Scientist: A single aromatic residue, a phenylalanine on a helix, stands out at this site on an acylphosphatase from a Cloacimonadota bacterium. Our binder is a nanobody, and numbering runs sequentially along each chain, without an antibody scheme.

Target: MAVWELTVTGRVQGVGFRWFVKRLALGMEVTGWVRNMPDSSVLVLAQAQEDVLNVFVSLMRLGNSRASVAKIDISPLDDSKDYYDFEIRK

Starting nanobody: QVQLVESGGGLVQAGGSLRLSCAASGSISSAKVSGWYRQAPGKQRELVAAITSLGLTAYADSVKGRFTLSRDNAKNTVYLQMNSLKPEDTAVYYCNVYLRQRYWGQGTQVTVSS

Modelled complex:
């Protein structure tokens, strides 16, 4: 199990992207959360096996029909706690 | 262990259509992800289209509106309907299925002539 912090930049706010990320996570058994950030990026915290996280990032990069993902920065974190669902925050 | 056998590739003129099939040797209904990647000469392999276990689909920008991914769980088969083909779509297309682990097909060549 790994925990990654993902910073997603591009046209990713106001286009249903957080809902796309949540649906993607539920379909892949990824836990964590997603939120909009004040700098127009989207922040995702994702917990799963590392192979699953790699595919999850690849699918997020594709985005939904209205989003345009320019970049995803990956920051691995220490896995000090477990996440049991995937939620949209604020 | 799951084996993936791809078919439906070939040579086609620009504007034409092809349907790729990926037949799995076992059930893929619970696959986390099923889909297609492609690799053109001199380029990195790229994700083309994918579908999750809950039916969410995603497509690369370069193929949106032209390609349609579908899954037939009864036949353990994933399809890629490719319409309005362009020379830029020329590549080897690989089926990929993620169940408990990641499985790959052998690849099928798609060549689009101008």
């Amino acid at each position: 199990m790994a925990v990654w912090e993902l910073t997603v930049t591009g046209r990713v706010q106001g286009v249903g992207f957080r809902w796309f990320v949540k649906r993607l996570a539920l379909g892949m058994e990824v836990t964590g959360w997603v939120r909009n950030m004040p700098d127009s990026s989207v922040l995702v915290l994702a917990q799963a096996q590392e192979d699953v996280l790699n595919v999850f990032v690849s699918l997020m990069r594709l985005g939904n029909s209205r989003a345009s993902v320019a970049k995803i920065d990956i920051s691995p974190l220490d896995d000090s706690k477990d996440y049991y669902d995937f939620e949209i925050r604020k | 262990q799951v084996q993936l056998v791809e078919s439906g590739g070939g040579l086609v003129q620009a504007g034409g259509s092809l349907r790729l099939s990926c037949a799995a040797s076992g059930s893929i209904s619970s696959a986390k992800v099923s889909g297609w990647y492609r690799q053109a000469p001199g380029k990195q392999r790229e994700l083309v289209a994918a579908i999750t276990s809950l039916g969410l689909t995603a497509y690369a920008d370069s193929v949106k509106g032209r390609f349609t991914l579908s899954r037939d769980n009864a036949k353990n088969t994933v399809y890629l309907q490719m319409n309005s083909l362009k020379p830029e779509d020329t590549a080897v297309y690989y089926c990929n299925v993620y169940l408990r682990q990641r499985y790959w097909g052998q690849g099928t060549q798609v060549t689009v002539s101008s």

Colleague: That is the target's Phe20. All structures and changes in binding here are computed predictions, unconfirmed by measurement.

Scientist: The first variant combines Val33→Ser in the nanobody's CDR1 with Leu54→Ile and Leu56→Phe in CDR2. Val33 touches target Met28, Val55 and Leu59; Leu54 touches Leu26 and Gly27; Leu56 touches Phe20, Arg23 and Leu24. What happens?

Colleague: It ranks far worse than the parent sequence, our best design so far. No reliable pose emerges, so the responsible mutation is unclear.

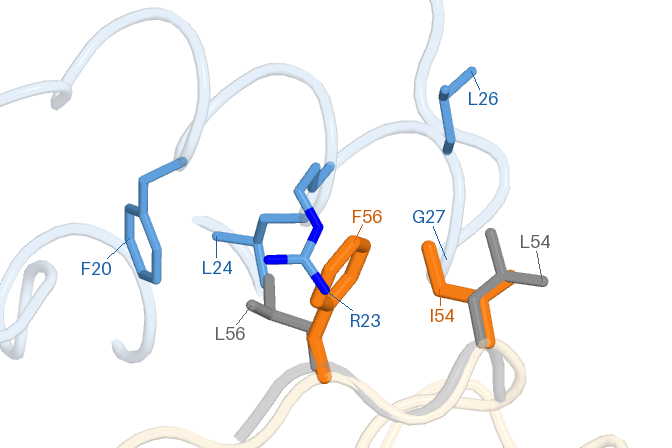
Leu56→Phe and Leu54→Ile, overlaid on the parent's pose near target Phe20, Arg23 and Leu26, with old side chains gray, new ones orange and the target blue. The close-ups each come from a single predicted structure, whose polar contacts are dashed; the text counts only contacts that most of the models share.

Scientist: And Leu56→Ile alone, against those same three target residues?

Colleague: It ranks about level, so Leu stays. Ile keeps only target Arg23, while the binder's Ser53 gains a backbone hydrogen bond with target Gly27, perhaps compensating.

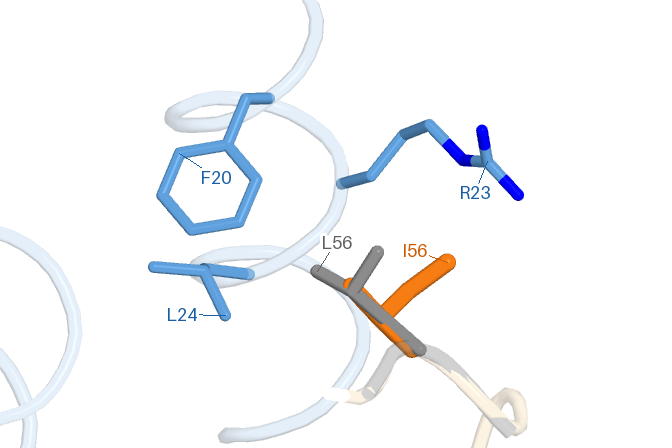
Leu56→Ile beside target Phe20, Arg23 and Leu24.

Scientist: What about Thr52→Gln with Leu54→Ile? Both original CDR2 residues lie against target Gly27.

Colleague: That variant is far less likely to bind, by the model, and has no dependable pose. A longer Gln or differently branched Ile may fit poorly so near the target's backbone.

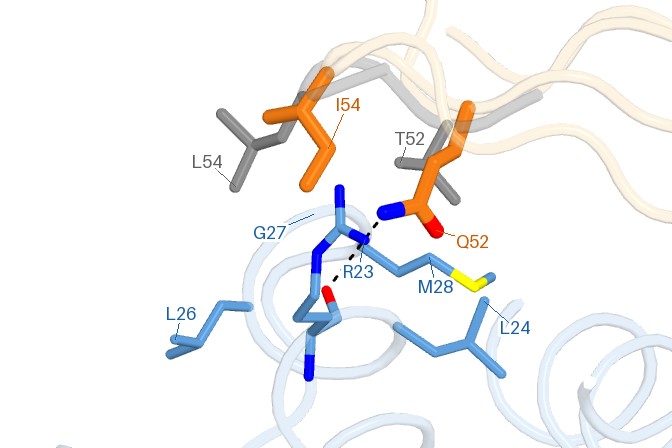
Thr52→Gln and Leu54→Ile near target Leu26, Gly27 and Met28.

Scientist: In CDR3, Tyr98 rests on target Asp51, Val52 and Val55. How does Tyr98→Leu fare?

Colleague: It comes out ahead in the prediction and becomes the parent sequence. Leu keeps both valines, and the binder's Arg102 now reaches target Val55. A smaller aliphatic side chain probably suits this nonpolar patch.

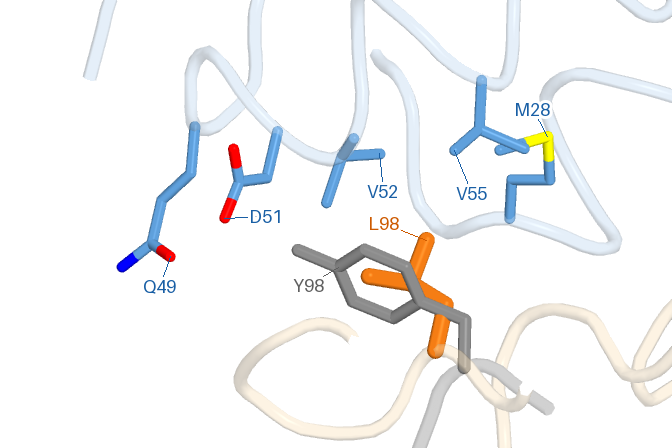
Tyr98→Leu beside target Asp51, Val52 and Val55.

Scientist: Next come Lys32→His and Tyr59→Ile. Lys32, in CDR1, touches target Met28 and Val52 and forms a salt bridge with Glu29; Tyr59, in CDR2, grazes Leu62.

Colleague: The pair is expected to reduce affinity. His loses the salt bridge and target Val52, while Ile still grazes Leu62. That suggests position 32 is the cause, though neither mutation is isolated.

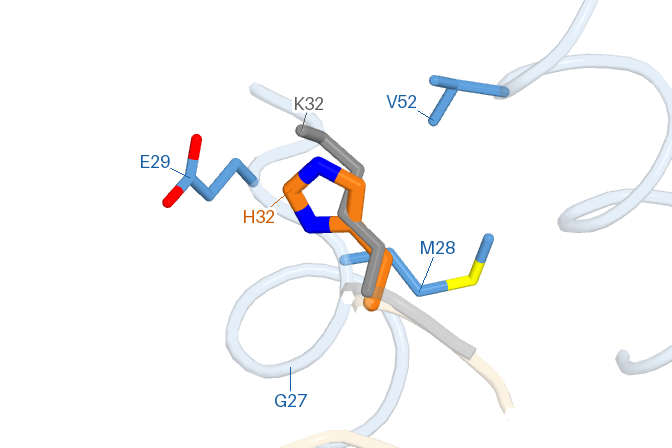
Lys32→His near target Met28, Glu29 and Val52.

Scientist: And Leu54→Phe with Arg102→Lys, replacing residues that contact target Leu26 and Gly27, and Val55, respectively?

Colleague: These fall far behind in the prediction. Phe trades target Leu26 for Arg23, Lys shifts to Asp51, and the binder's Thr52 leaves Gly27. The ring may displace CDR2, but Lys could contribute.

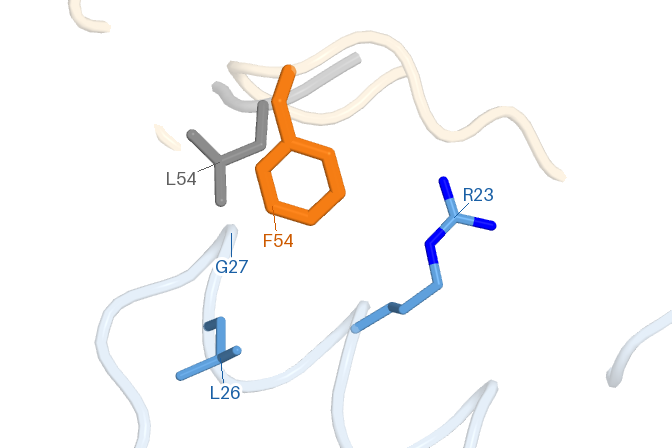
Leu54→Phe near target Arg23, Leu26 and Gly27.

Scientist: What of Leu56→Phe with Arg102→Ser? Leu56 spans target Phe20, Arg23 and Leu24, and Arg102 meets Val55.

Colleague: The variant ranks worse. Phe retains only target Phe20, and Ser leaves Val55 to hydrogen-bond with Asp51 through the backbone. Lost packing at either position could explain it.

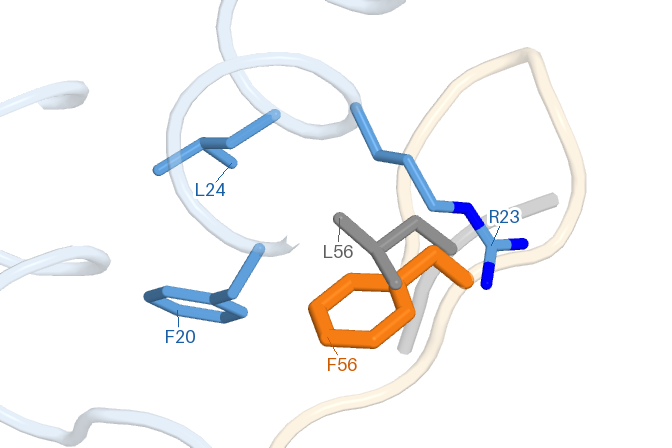
Leu56→Phe beside target Phe20, Arg23 and Leu24.

Scientist: Now Ala58→Val in CDR2, with Arg100→Asn and Arg102→Tyr in CDR3. The old residues touch target Leu62, Gln49 faintly, and Val55, in that order.

Colleague: Together they are expected to enhance affinity, and all three enter the parent sequence. Val reaches target Phe20, Leu59 and Leu62. Tyr lies against Asp51 and Val55, hydrogen-bonding to Asp51's backbone, while Asn makes no lasting contact. The binder's Ser53 adds a backbone hydrogen bond with target Gly27. Fuller packing probably helps, but the credit cannot be divided.

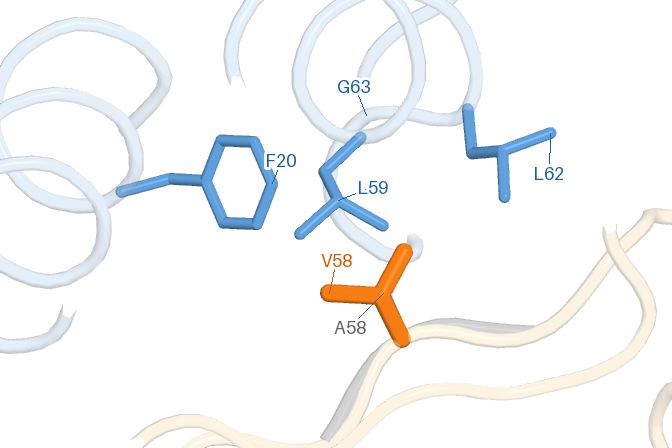
Ala58→Val among target Phe20, Leu59 and Leu62.

Scientist: Ser53, in CDR2, bonds to target Gly27's backbone through both its hydroxyl and its own backbone. What does Ser53→Gly do?

Colleague: The prediction hardly moves, and Ser stays. The bond between backbones survives and the binder's Thr52 gains target Met28, so the hydroxyl seems dispensable.

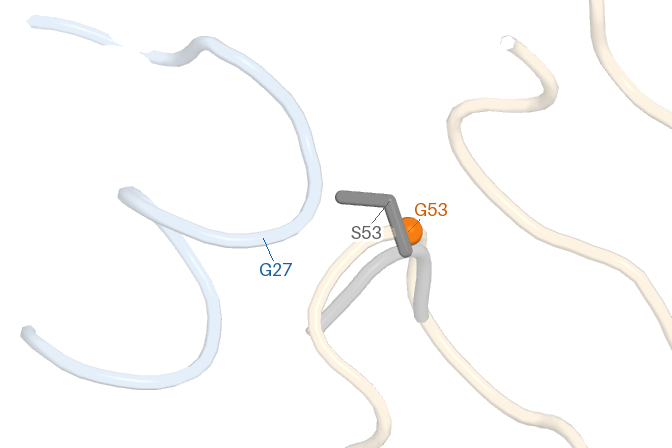
Ser53→Gly beside target Gly27.

Scientist: How about Leu54→Met, against target Leu26 and Gly27?

Colleague: By the model, it is less likely to bind. Met keeps both contacts, but the binder's Ser53 loses its backbone-to-backbone bond and Val58 loses target Leu59. Leucine's particular shape may help seat the loop.

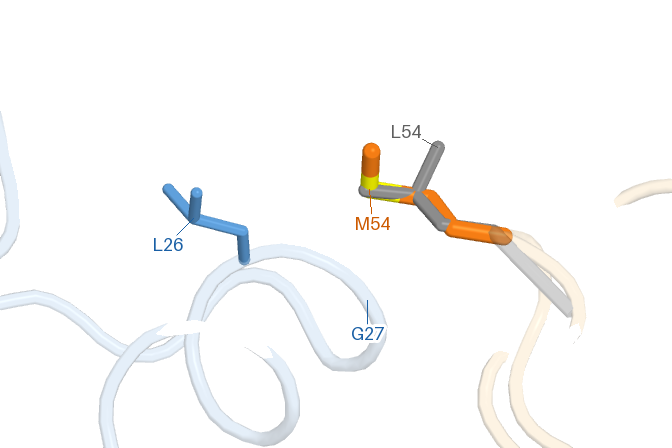
Leu54→Met beside target Leu26 and Gly27.

Scientist: Val58 sits among target Phe20, Leu59 and Leu62. And Val58→Ile?

Colleague: It ranks about the same, so Val remains. Ile touches the same three, and its extra carbon apparently adds little.

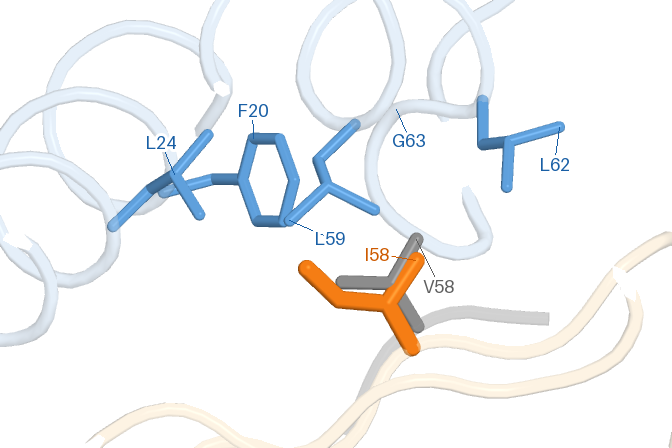
Val58→Ile among target Phe20, Leu59 and Leu62.

Scientist: Then Lys32→Phe, where Lys meets target Met28, Glu29 and Val52?

Colleague: That is expected to reduce affinity sharply. Phe touches all three but cannot form the salt bridge. A rigid, nonpolar ring is probably a poor neighbor for target Glu29.

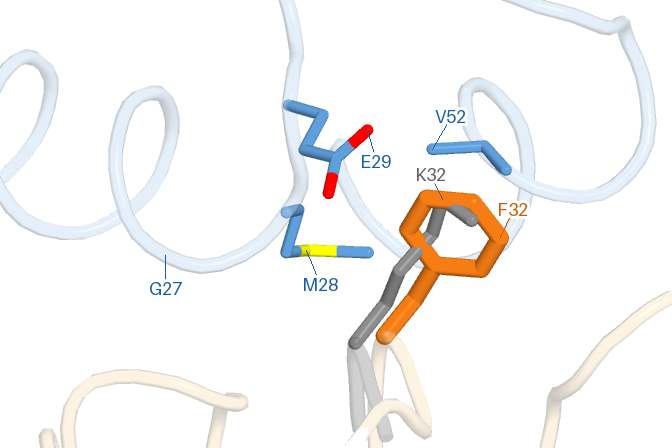
Lys32→Phe near target Met28, Glu29 and Val52.

Scientist: What about Ser53→Lys, at the hydrogen bonds to target Gly27?

Colleague: It comes out even in the prediction and is not adopted. Lys keeps the backbone bond and trades the hydroxyl's bond for a salt bridge with target Glu29. Exposed salt bridges often gain little over contact with water, which may apply here.

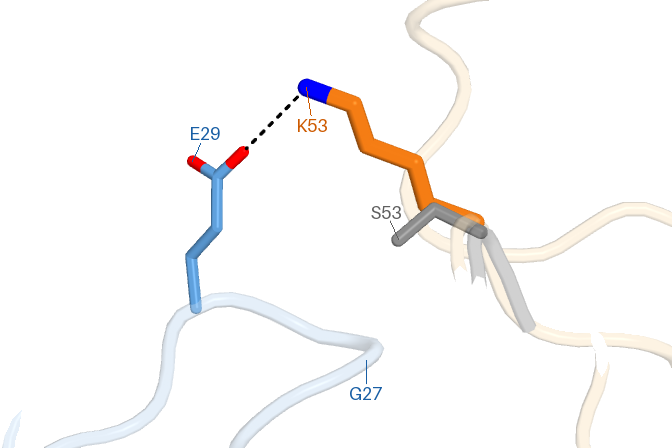
Ser53→Lys near target Gly27 and Glu29.

Scientist: And Ser53→Asp with Tyr59→Val, where the originals bond to target Gly27 and brush Leu62?

Colleague: This one ranks far worse. Asp loses the Gly27 bonds and brings negative charge near target Glu29, which the binder's Lys32 no longer packs against. Val still brushes Leu62. Repulsion is plausible, given that Gly and Lys are tolerated at 53, but losing Tyr59 may also matter.

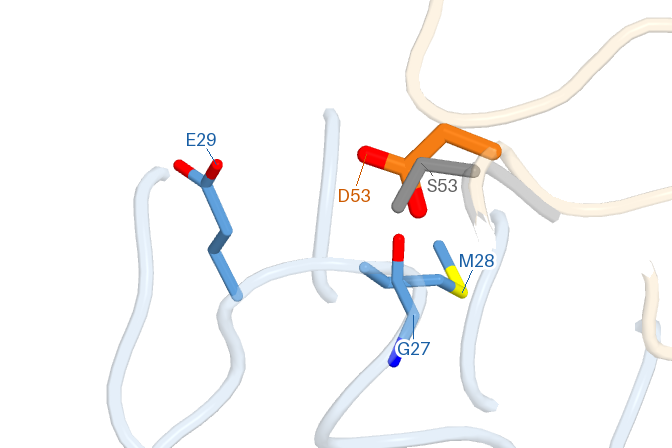
Ser53→Asp near target Gly27, Met28 and Glu29.

Scientist: Next, Val33→Ala with Leu99→Phe. Val33 contacts target Met28, Val55 and Leu59; Leu99, in CDR3, has no stable partner.

Colleague: The variant is more likely to bind, by the model, and takes over as the parent sequence. Ala only skims target Met28 and Val55, and Phe skims Val52. The binder's Thr52, Leu98 and Asn100 gain target Met28, Asp51 and Gln49 respectively, although Lys32 loses its salt bridge. The mutations' own contacts don't explain the gain; perhaps the loops settle differently.

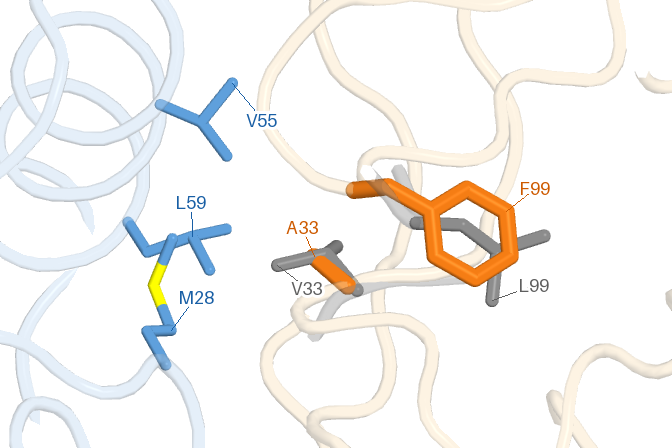
Val33→Ala and Leu99→Phe near target Met28, Val55 and Leu59.

Scientist: What about Ser53→Lys, Leu98→Glu and Asn100→Tyr together? Ser53 bonds to target Gly27, Leu98 covers Asp51, Val52 and Val55, and Asn100 touches Gln49.

Colleague: They come out far behind in the prediction, even with the binder's Lys32 and Lys53 both bridging to target Glu29. Tyr keeps Gln49, but Glu retains only Val52. I suspect Glu, a negative charge on a nonpolar patch beside target Asp51, though it isn't tested alone.

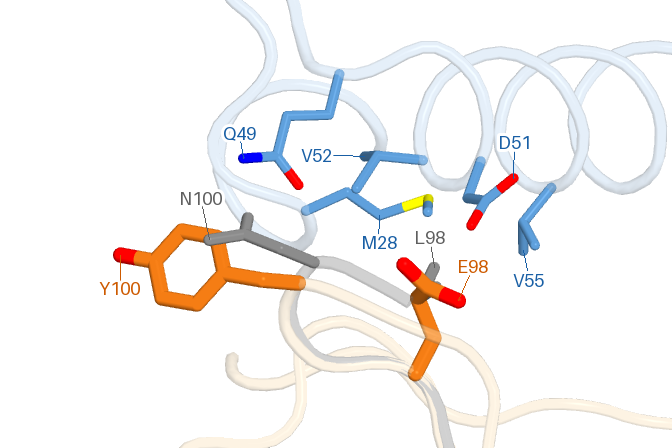
Leu98→Glu and Asn100→Tyr near target Gln49, Asp51, Val52 and Val55.

Scientist: And Val58→Trp, amid target Phe20, Leu59 and Leu62?

Colleague: A large drop in affinity is expected. Trp loses target Phe20, the binder's framework Leu47 loses Ser58 and Leu62, and its Ala50 loses Leu59. The bulky ring probably props the surfaces apart.

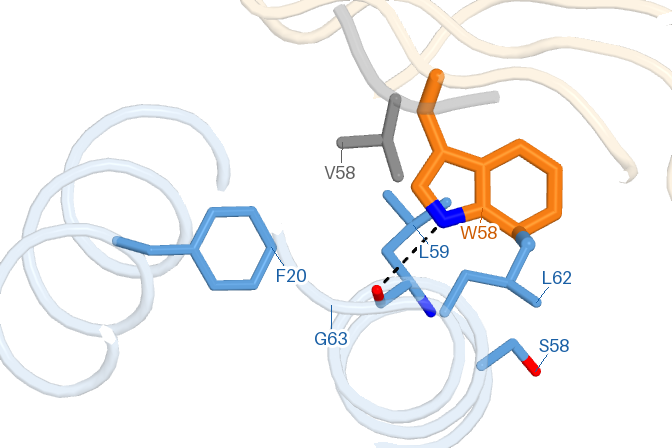
Val58→Trp near target Phe20, Ser58, Leu59 and Leu62.

Scientist: Gln101, in CDR3, just grazes target Asp51. What does Gln101→Ile change?

Colleague: The ranking is essentially unchanged, and Gln stays. Ile is equally peripheral, which probably explains it.

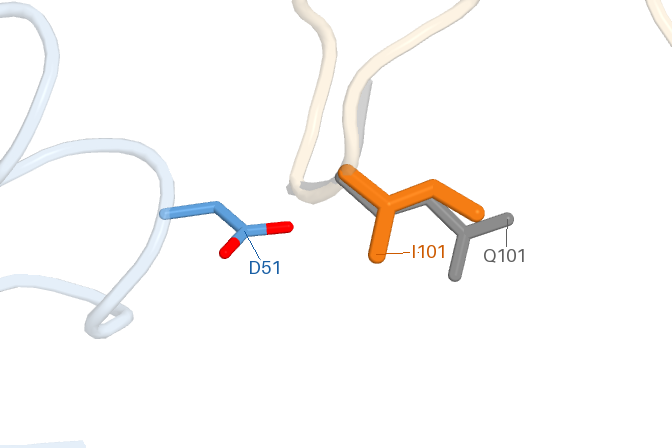
Gln101→Ile near target Asp51.

Scientist: Which design is best overall?

Colleague: The one carrying Val33→Ala, Ala58→Val, Tyr98→Leu, Leu99→Phe, Arg100→Asn and Arg102→Tyr. It ranks far better than the start, with a confidently predicted interface.

Final nanobody: QVQLVESGGGLVQAGGSLRLSCAASGSISSAKASGWYRQAPGKQRELVAAITSLGLTVYADSVKGRFTLSRDNAKNTVYLQMNSLKPEDTAVYYCNVLFNQYYWGQGTQVTVSS

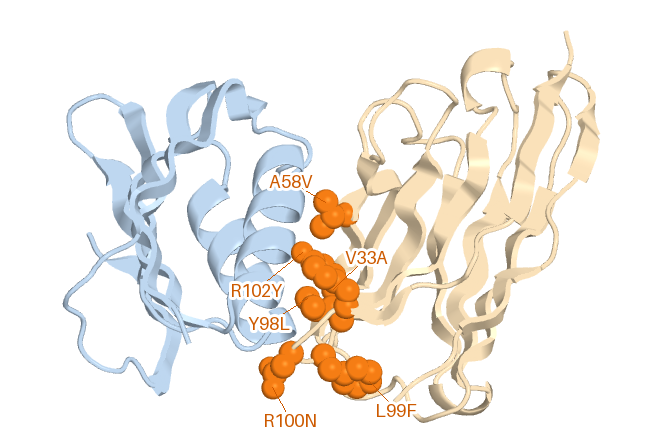
The final complex, with the target pale blue, the binder pale orange and side chains that differ from the start as orange spheres.

Scientist: So what does this target want from a binder?

Colleague: The predictions favor closely fitted, mostly aliphatic packing. Binder position 58 suits Val or Ile against target Phe20, Leu59 and Leu62, with Leu47 and Ala50 alongside. Position 54 prefers Leu against target Leu26 and Gly27, and 56 accepts Leu or Ile by Arg23. Binder Thr52 lies against target Gly27, while 53 accepts Ser, Gly or Lys, each keeping the backbone hydrogen bond to that glycine.

Across the site, they favor binder Leu98 on target Val52 and Val55, and Lys32 beside Glu29, even without a persistent salt bridge. Binder Tyr102 over target Asp51 and Val55, and a small Ala33, also feature, though each is supported only in combination.

They disfavor Phe at binder position 32 and Trp at 58. On less direct evidence, they also disfavor rings at 54 and 56, and acidic side chains near the target's Glu29 or Asp51.